The target is the tail terminator from Eubacteriales.

Target sequence: MTILNFQEELAKDVEHILKDVVTTNAAGERIHGVTVYKQQLPVITSDEEDESKFFPYAIERLDEGKGVDDDSPWMVTADVLLGLHDAEPSNQGHQHILVMCQRLIDRYAAEPLLAKKYRAEQDMEWAVQDADTYPYFFGGVRIKFSVPKIGRREPVYG

Starting binder sequence: SRRERLARELKELVREVFGEIDEETERQIDKLSERKLEILIKVFRFFEPFGKSFPYPILQLFLRR

Folding the sequences together gives this model.
Amino acid sequence: MTILNFQEELAKDVEHILKDVVTTNAAGERIHGVTVYKQQLPVITSDEEDESKFFPYAIERLDEGKGVDDDSPWMVTADVLLGLHDAEPSNQGHQHILVMCQRLIDRYAAEPLLAKKYRAEQDMEWAVQDADTYPYFFGGVRIKFSVPKIGRREPVYG
Amino acid sequence: SRRERLARELKELVREVFGEIDEETERQIDKLSERKLEILIKVFRFFEPFGKSFPYPILQLFLRR
Repeated sequence: MTILNFQEELAKDVEHILKDVVTTNAAGERIHGVTVYKQQLPVITSDEEDESKFFPYAIERLDEGKGVDDDSPWMVTADVLLGLHDAEPSNQGHQHILVMCQRLIDRYAAEPLLAKKYRAEQDMEWAVQDADTYPYFFGGVRIKFSVPKIGRREPVYG
Repeated sequence: SRRERLARELKELVREVFGEIDEETERQIDKLSERKLEILIKVFRFFEPFGKSFPYPILQLFLRR
């Protein structure tokens, strides 16, 4: 299914784009990259889990798809939601969020095609959570992609 | 109290985003410190522009701490 393939390719690309972003946890360990989740985080079922196990994350959330007509691609809005845990006393974890947003936007500004077929619109948006939530930091990027419709016939007029 | 007002505010935000919340979640919110309530409210309001994007599992982990 084309939308599911788009979701999968975007997840792979986000993981790759962010693979070299380095954060430092409270124990001083350097964490490389992010875990990318599609649509939702996993359900917490039974075991004691520290919330830091999800961090750093990127959640790609497909918000909605719009089709104008049979001859136009789906216009799919994708939110890439970012979260990280940074207990450095400097309280500068927002800088990692800014780097992540910049990398995501730069990737699609320089090369709008994902998987050679899904095109990013250039009116991309980003935001960083700017109220103090130490040691948790959040941000996100919103990008619209055109996703081809598979199996559509051209209308026959006449 | 301020803590009680923040707890009510958080419950309303959770209901707006997730709909009904169970009684255990409500009790856990009522036990949160003022600081944790402030953090969660700030985070919930940030995610509003992204629709209903705040992950419920993260809320549950904060409630357990």

Every structure and binding outcome described here comes from computational prediction, not from measurement.

## Variant 1

Is the binder mutation p.Phe54Trp tolerated without loss of affinity?

Prediction: Yes, with affinity about unchanged. In the binder's fourth helix, Phe54 only grazes target Arg61, and the larger tryptophan finds no lasting partner. Binder Phe50 also loses touch with target Ala127. The starting design remains the current lead.

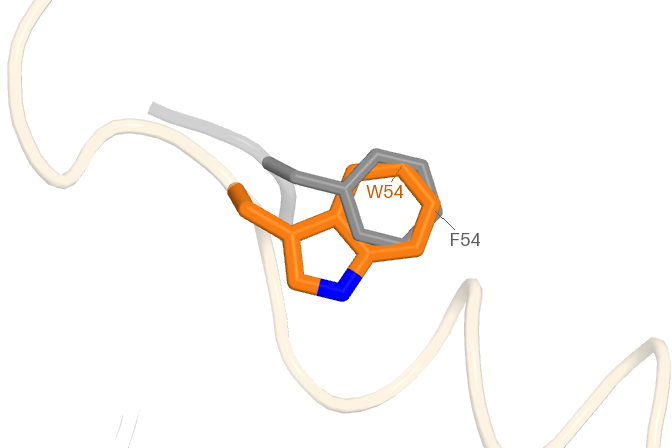
Close-up of p.Phe54Trp, with the old side chain gray and the new one orange; target residues, blue in these close-ups, are too distant to appear here. Throughout, dashed lines are the polar contacts of just the one model drawn; only those that persist from model to model count as bonds in the text.

## Variant 2

Would p.Asp30Ser+p.Phe50Lys+p.Phe54Trp be a step backward for this binder?

Prediction: No, a large step forward. Trp54 now hydrogen-bonds to target Asp79 and lies against Leu81, Ala127 and the Gly140 to Arg142 strand. In the third helix, position 50 trades contact with target Ala127 for a salt bridge to Glu125 and a backbone hydrogen bond to Arg142. Position 30, in the second helix, stays off the interface.

Tryptophan alone did not help, so it may need the change at position 50 to settle in, though the individual contributions are unresolved. All three mutations carry forward into the current lead.

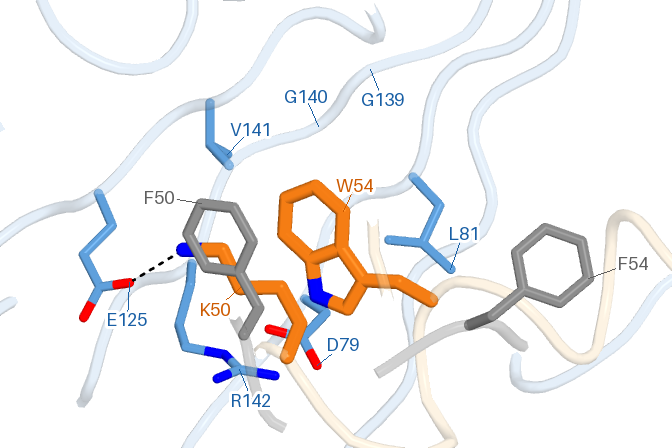
p.Phe54Trp and p.Phe50Lys near target Asp79, Leu81, Glu125 and Arg142, with the old binder laid onto the new pose.

## Variant 3

What's the effect of p.Leu61Pro on binding or two?

Prediction: Strongly negative. Binder Leu61, in the fourth helix, nestles against target Leu41, Glu51, Phe54 and Phe55. Proline loses Phe55, while binder Ile39 and Pro57 lose target Tyr136 and Ile59, respectively. Proline is shorter and lacks the backbone hydrogen a helix uses, so it probably both underfills this greasy patch and strains the helix.

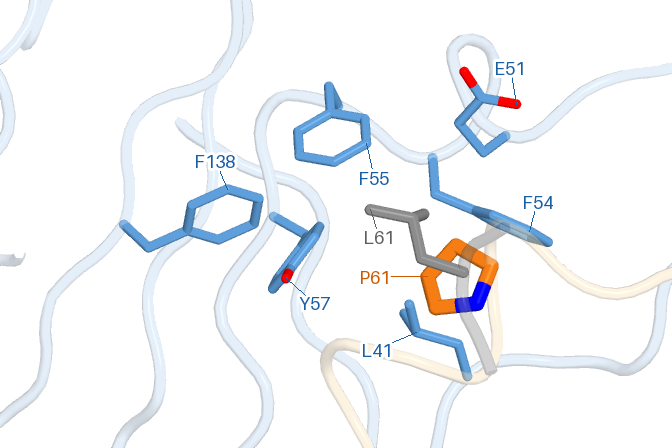
p.Leu61Pro beside target Leu41, Glu51, Phe54 and Phe55.

## Variant 4

Where does p.Ile39Val+p.Phe46His+p.Leu61Pro belong: stronger binder, weaker binder, or no change?

Prediction: Much weaker binder. In the current lead's third helix, Ile39 meets target Thr133 and Tyr136, and Phe46 covers Val128 through Asp130. The variant cannot be placed reliably, so its contacts are unknown. The proline was harmful alone and could account for the loss.

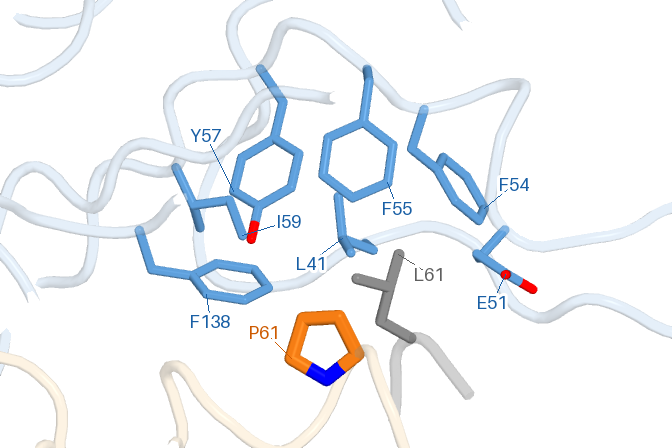
p.Leu61Pro near target Leu41, Phe54 and Phe55, with the variant laid onto the earlier design's pose.

## Variant 5

Does the binder tolerate p.Lys50Met without losing affinity?

Prediction: Yes, affinity stays about the same. Methionine gives up the salt bridge to target Glu125, but rests against Arg142 and keeps the backbone hydrogen bond to it. A positive charge therefore seems dispensable here. The current lead keeps Lys50.

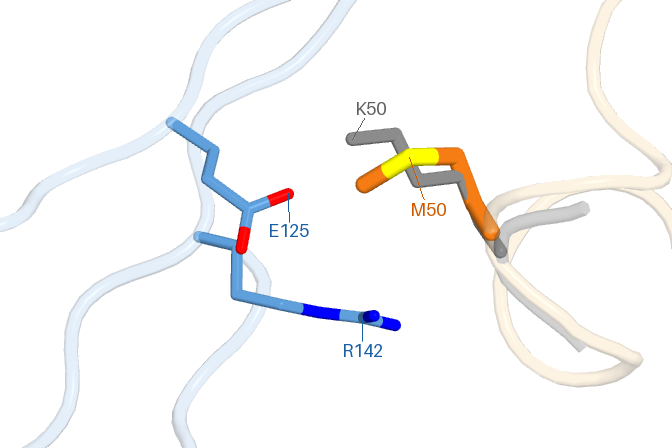
p.Lys50Met with target Glu125 and Arg142.

## Variant 6

Would p.Tyr56Glu set this binder back?

Prediction: No, it is a step forward. Tyr56, in the fourth helix, merely brushes target Arg61, whereas glutamate forms a salt bridge with it. Pairing opposite charges likely explains the gain, and Glu56 joins the current lead.

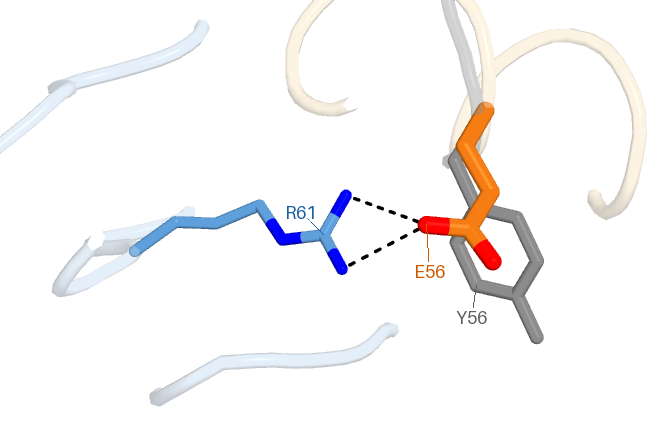
p.Tyr56Glu with target Arg61.

## Variant 7

How does p.Lys50Trp affect binding?

Prediction: Positively. The salt bridge to target Glu125 goes, but the broad indole ring spreads over Glu125, Trp126, Ala127 and Arg142, and the backbone hydrogen bond survives. Since methionine only matched lysine, the benefit seems to come from covering more surface, beyond simply removing charge. Trp50 enters the current lead.

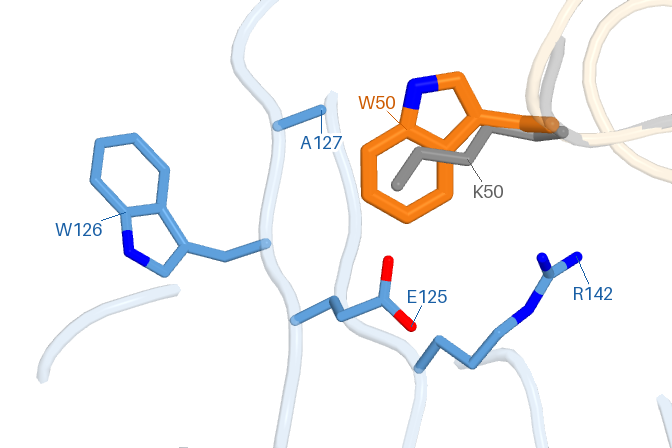
p.Lys50Trp with target Glu125, Trp126, Ala127 and Arg142.

## Variant 8

Which bin takes p.Phe47Leu+p.Leu61Tyr+p.Phe62Arg: stronger, weaker, or unchanged?

Prediction: Much weaker. In the current lead, Phe47 leans on target Gln129 and Phe138, Leu61 fills the patch around Leu41, and Phe62 touches Glu51 and Tyr136. No dependable bound structure emerges for the variant. Altering the size or polarity of these nonpolar side chains plausibly spoils the fit, but no single mutation can be blamed.

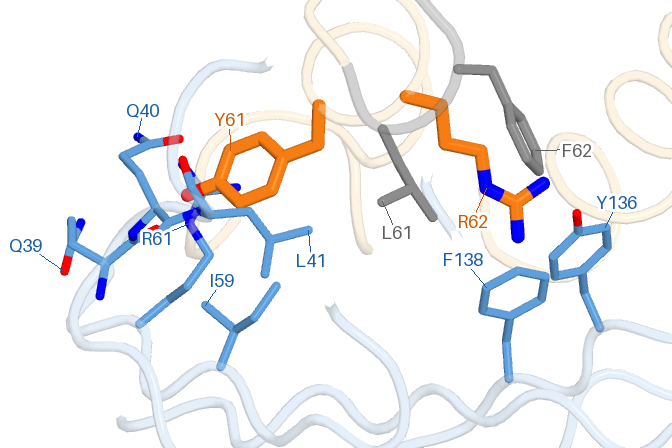
p.Leu61Tyr and p.Phe62Arg near target Leu41, Tyr136 and Phe138, with the variant laid onto the earlier design's pose.

## Variant 9

Is p.Arg8Glu+p.Phe46His+p.Leu61Pro tolerated without loss of affinity?

Prediction: No, affinity falls sharply. Position 8, in the first helix, is off the interface with either residue. His46 hydrogen-bonds to the backbone of target Val128 and still touches Gln129, but gives up phenylalanine's contacts with Ala127 and Asp130. Pro61 loses target Phe54 and Phe55. With the proline again present, histidine's own effect stays uncertain.

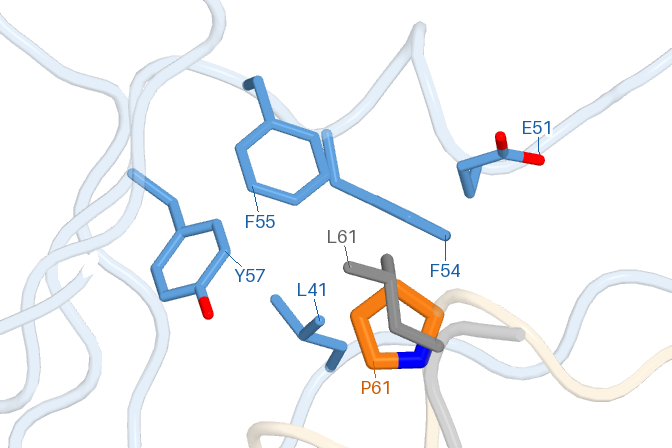
p.Leu61Pro with target Leu41, Glu51, Phe54 and Phe55.

## Variant 10

Would p.Trp50Phe+p.Trp54Phe+p.Glu56Tyr be a step backward?

Prediction: Yes, binding worsens greatly. Phe50 no longer reaches target Glu125 or Trp126. Binder Phe54 retains only target Leu81, and its ring has no nitrogen to hydrogen-bond with Asp79. Tyr56 forfeits the salt bridge to target Arg61. This is the starting sequence plus Ser30, which suggests that the serine alone cannot supply the accumulated gains.

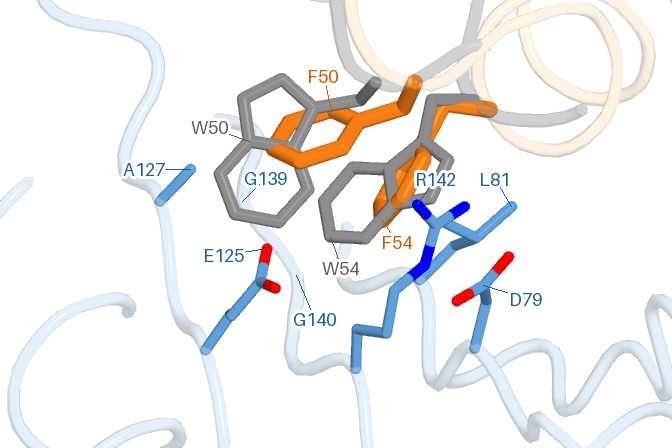
p.Trp54Phe and p.Trp50Phe near target Asp79, Leu81, Ala127 and Arg142.

## Variant 11

What's the effect of p.Leu61Pro now that the binder carries Trp50 and Glu56?

Prediction: Strongly negative. Position 61 again loses target Phe55, and binder Ile39 and Phe46 slip away from target Tyr136 and Asp130, respectively. Better contacts elsewhere apparently cannot make up for a proline here.

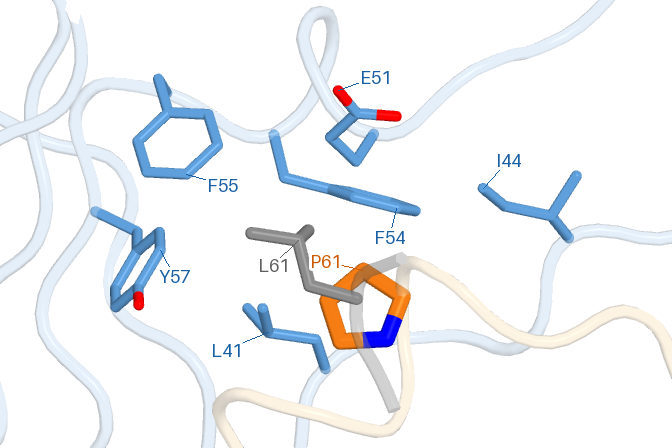
p.Leu61Pro among target Leu41, Ile44, Glu51, Phe54 and Phe55.

## Variant 12

Does p.Pro57Ala give a stronger binder, a weaker binder, or no change?

Prediction: A much weaker binder. Pro57, in the fourth helix, sits against target Ile59, Arg61 and Leu81, while alanine only skims Leu41, Ile59 and Leu81. Binder Arg64 also loses its salt bridge to target Glu51. Alanine generally suits helices, but here the proline ring seems to provide a fit that a methyl group cannot.

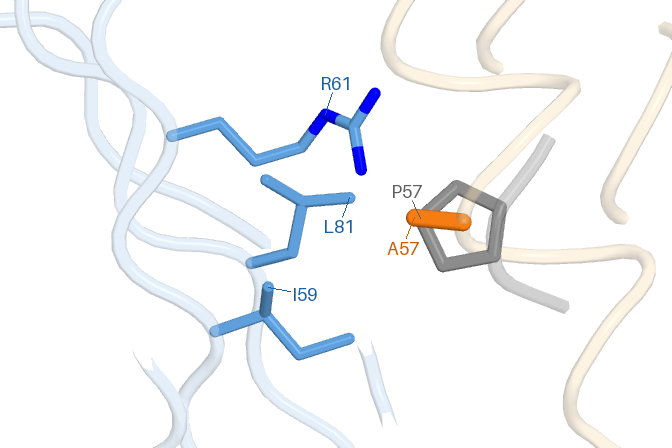
p.Pro57Ala with target Ile59, Arg61 and Leu81.

## Variant 13

Can the binder take p.Ile39Val without loss of affinity?

Prediction: Yes, with affinity essentially unchanged. Valine is one carbon smaller but still reaches target Thr133 and Tyr136, so either branched side chain appears sufficient. The current lead keeps Ile39.

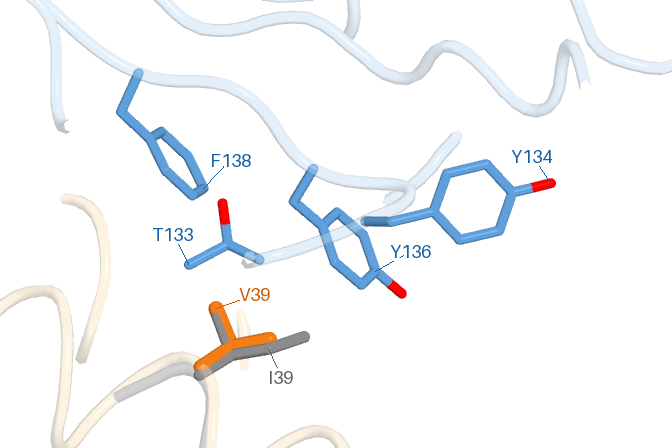
p.Ile39Val with target Thr133, Tyr134, Tyr136 and Phe138.

## Variant 14

Would p.Val43Glu+p.Trp50Tyr+p.Phe62Tyr move this binder backward?

Prediction: Yes, a long way. In the current lead, Val43 touches target Phe138, Trp50 spans Glu125 to Ala127, and Phe62 meets Glu51 and Tyr136. The variant's placement is too uncertain to reveal new contacts. A charge against Phe138 is a reasonable suspect, but either tyrosine could contribute.

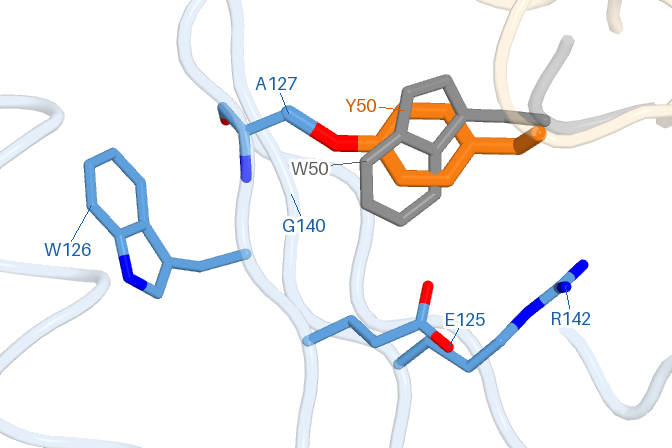
p.Trp50Tyr near target Glu125, Trp126, Ala127 and Arg142.

## Variant 15

Briefly, what does p.Phe47Lys+p.Trp50Leu+p.Glu56Asp do to binding?

Prediction: The effect is strongly negative. Lys47 abandons target Gln129 and Phe138. Leu50 stays on the target, gaining Gly140 and Val141 but losing Glu125 and the backbone bond to Arg142. Asp56 keeps the charge yet forms no salt bridge with target Arg61, perhaps because it is too short. Binder Trp54 also loses target Asp79. How the damage divides among the mutations is unknown.

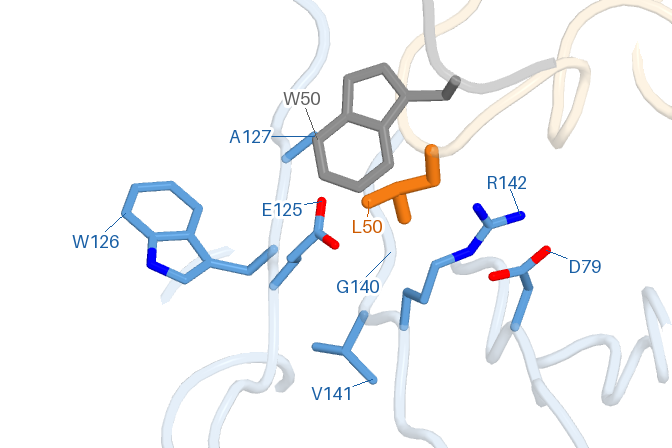
p.Trp50Leu near target Glu125, Trp126, Ala127, Gly140 and Arg142.

## Variant 16

How would you sort p.Ile58Leu: stronger binder, weaker binder, or no change?

Prediction: Weaker binder. Both isomers touch target Phe138 from the fourth helix, so that contact does not explain the drop. Binder Ser53 loses a hydrogen bond to target Asp79, and Pro57 exchanges target Arg61 for Leu41, hinting that the different branching nudges the helix.

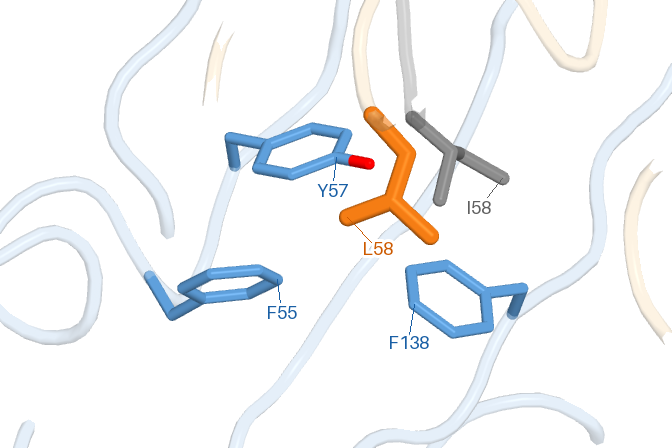
p.Ile58Leu with target Phe55, Tyr57 and Phe138.

## What this target wants

The best design is variant 7, which carries p.Asp30Ser+p.Phe50Trp+p.Phe54Trp+p.Tyr56Glu relative to the start. It is predicted to bind far better, with a confidently modelled interface.

Final binder sequence: SRRERLARELKELVREVFGEIDEETERQISKLSERKLEILIKVFRFFEPWGKSWPEPILQLFLRR

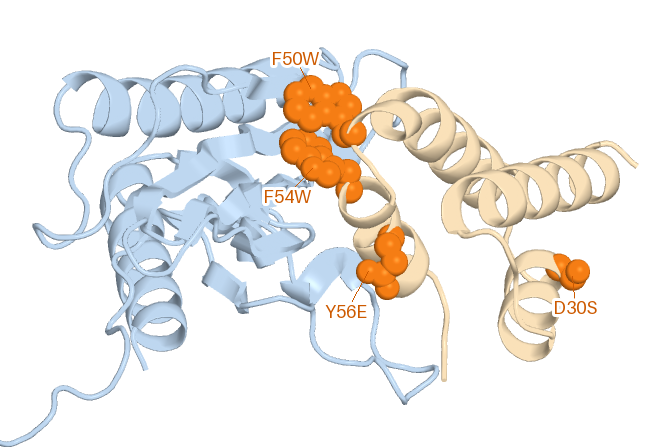
The whole final complex, with the target pale blue, the binder pale orange and side chains that differ from the start as orange spheres.

The binder's third and fourth helices carry the interface. The predictions favor a broad tryptophan at position 50, over target Glu125 to Ala127 and Arg142, and glutamate at 56, opposite target Arg61. They also favor tryptophan at 54, hydrogen-bonded to target Asp79, though it helped only alongside other mutations.

Nonpolar shape matters too: the predictions favor Pro57 against target Ile59 and Leu81, Ile58 against target Phe138, and Leu61 against target Leu41, Phe54 and Phe55. Position 39 accepts isoleucine or valine. Binder Val43, Phe46, Phe47 and Phe62 look worth keeping, although they were changed only in combinations.

The predictions argue against proline at 61, alanine at 57 and leucine at 58. More tentatively, they discourage shortening the acid at 56 or putting charges at 43, 47 and 62, where the binder meets the aromatic rings of target Tyr136 and Phe138.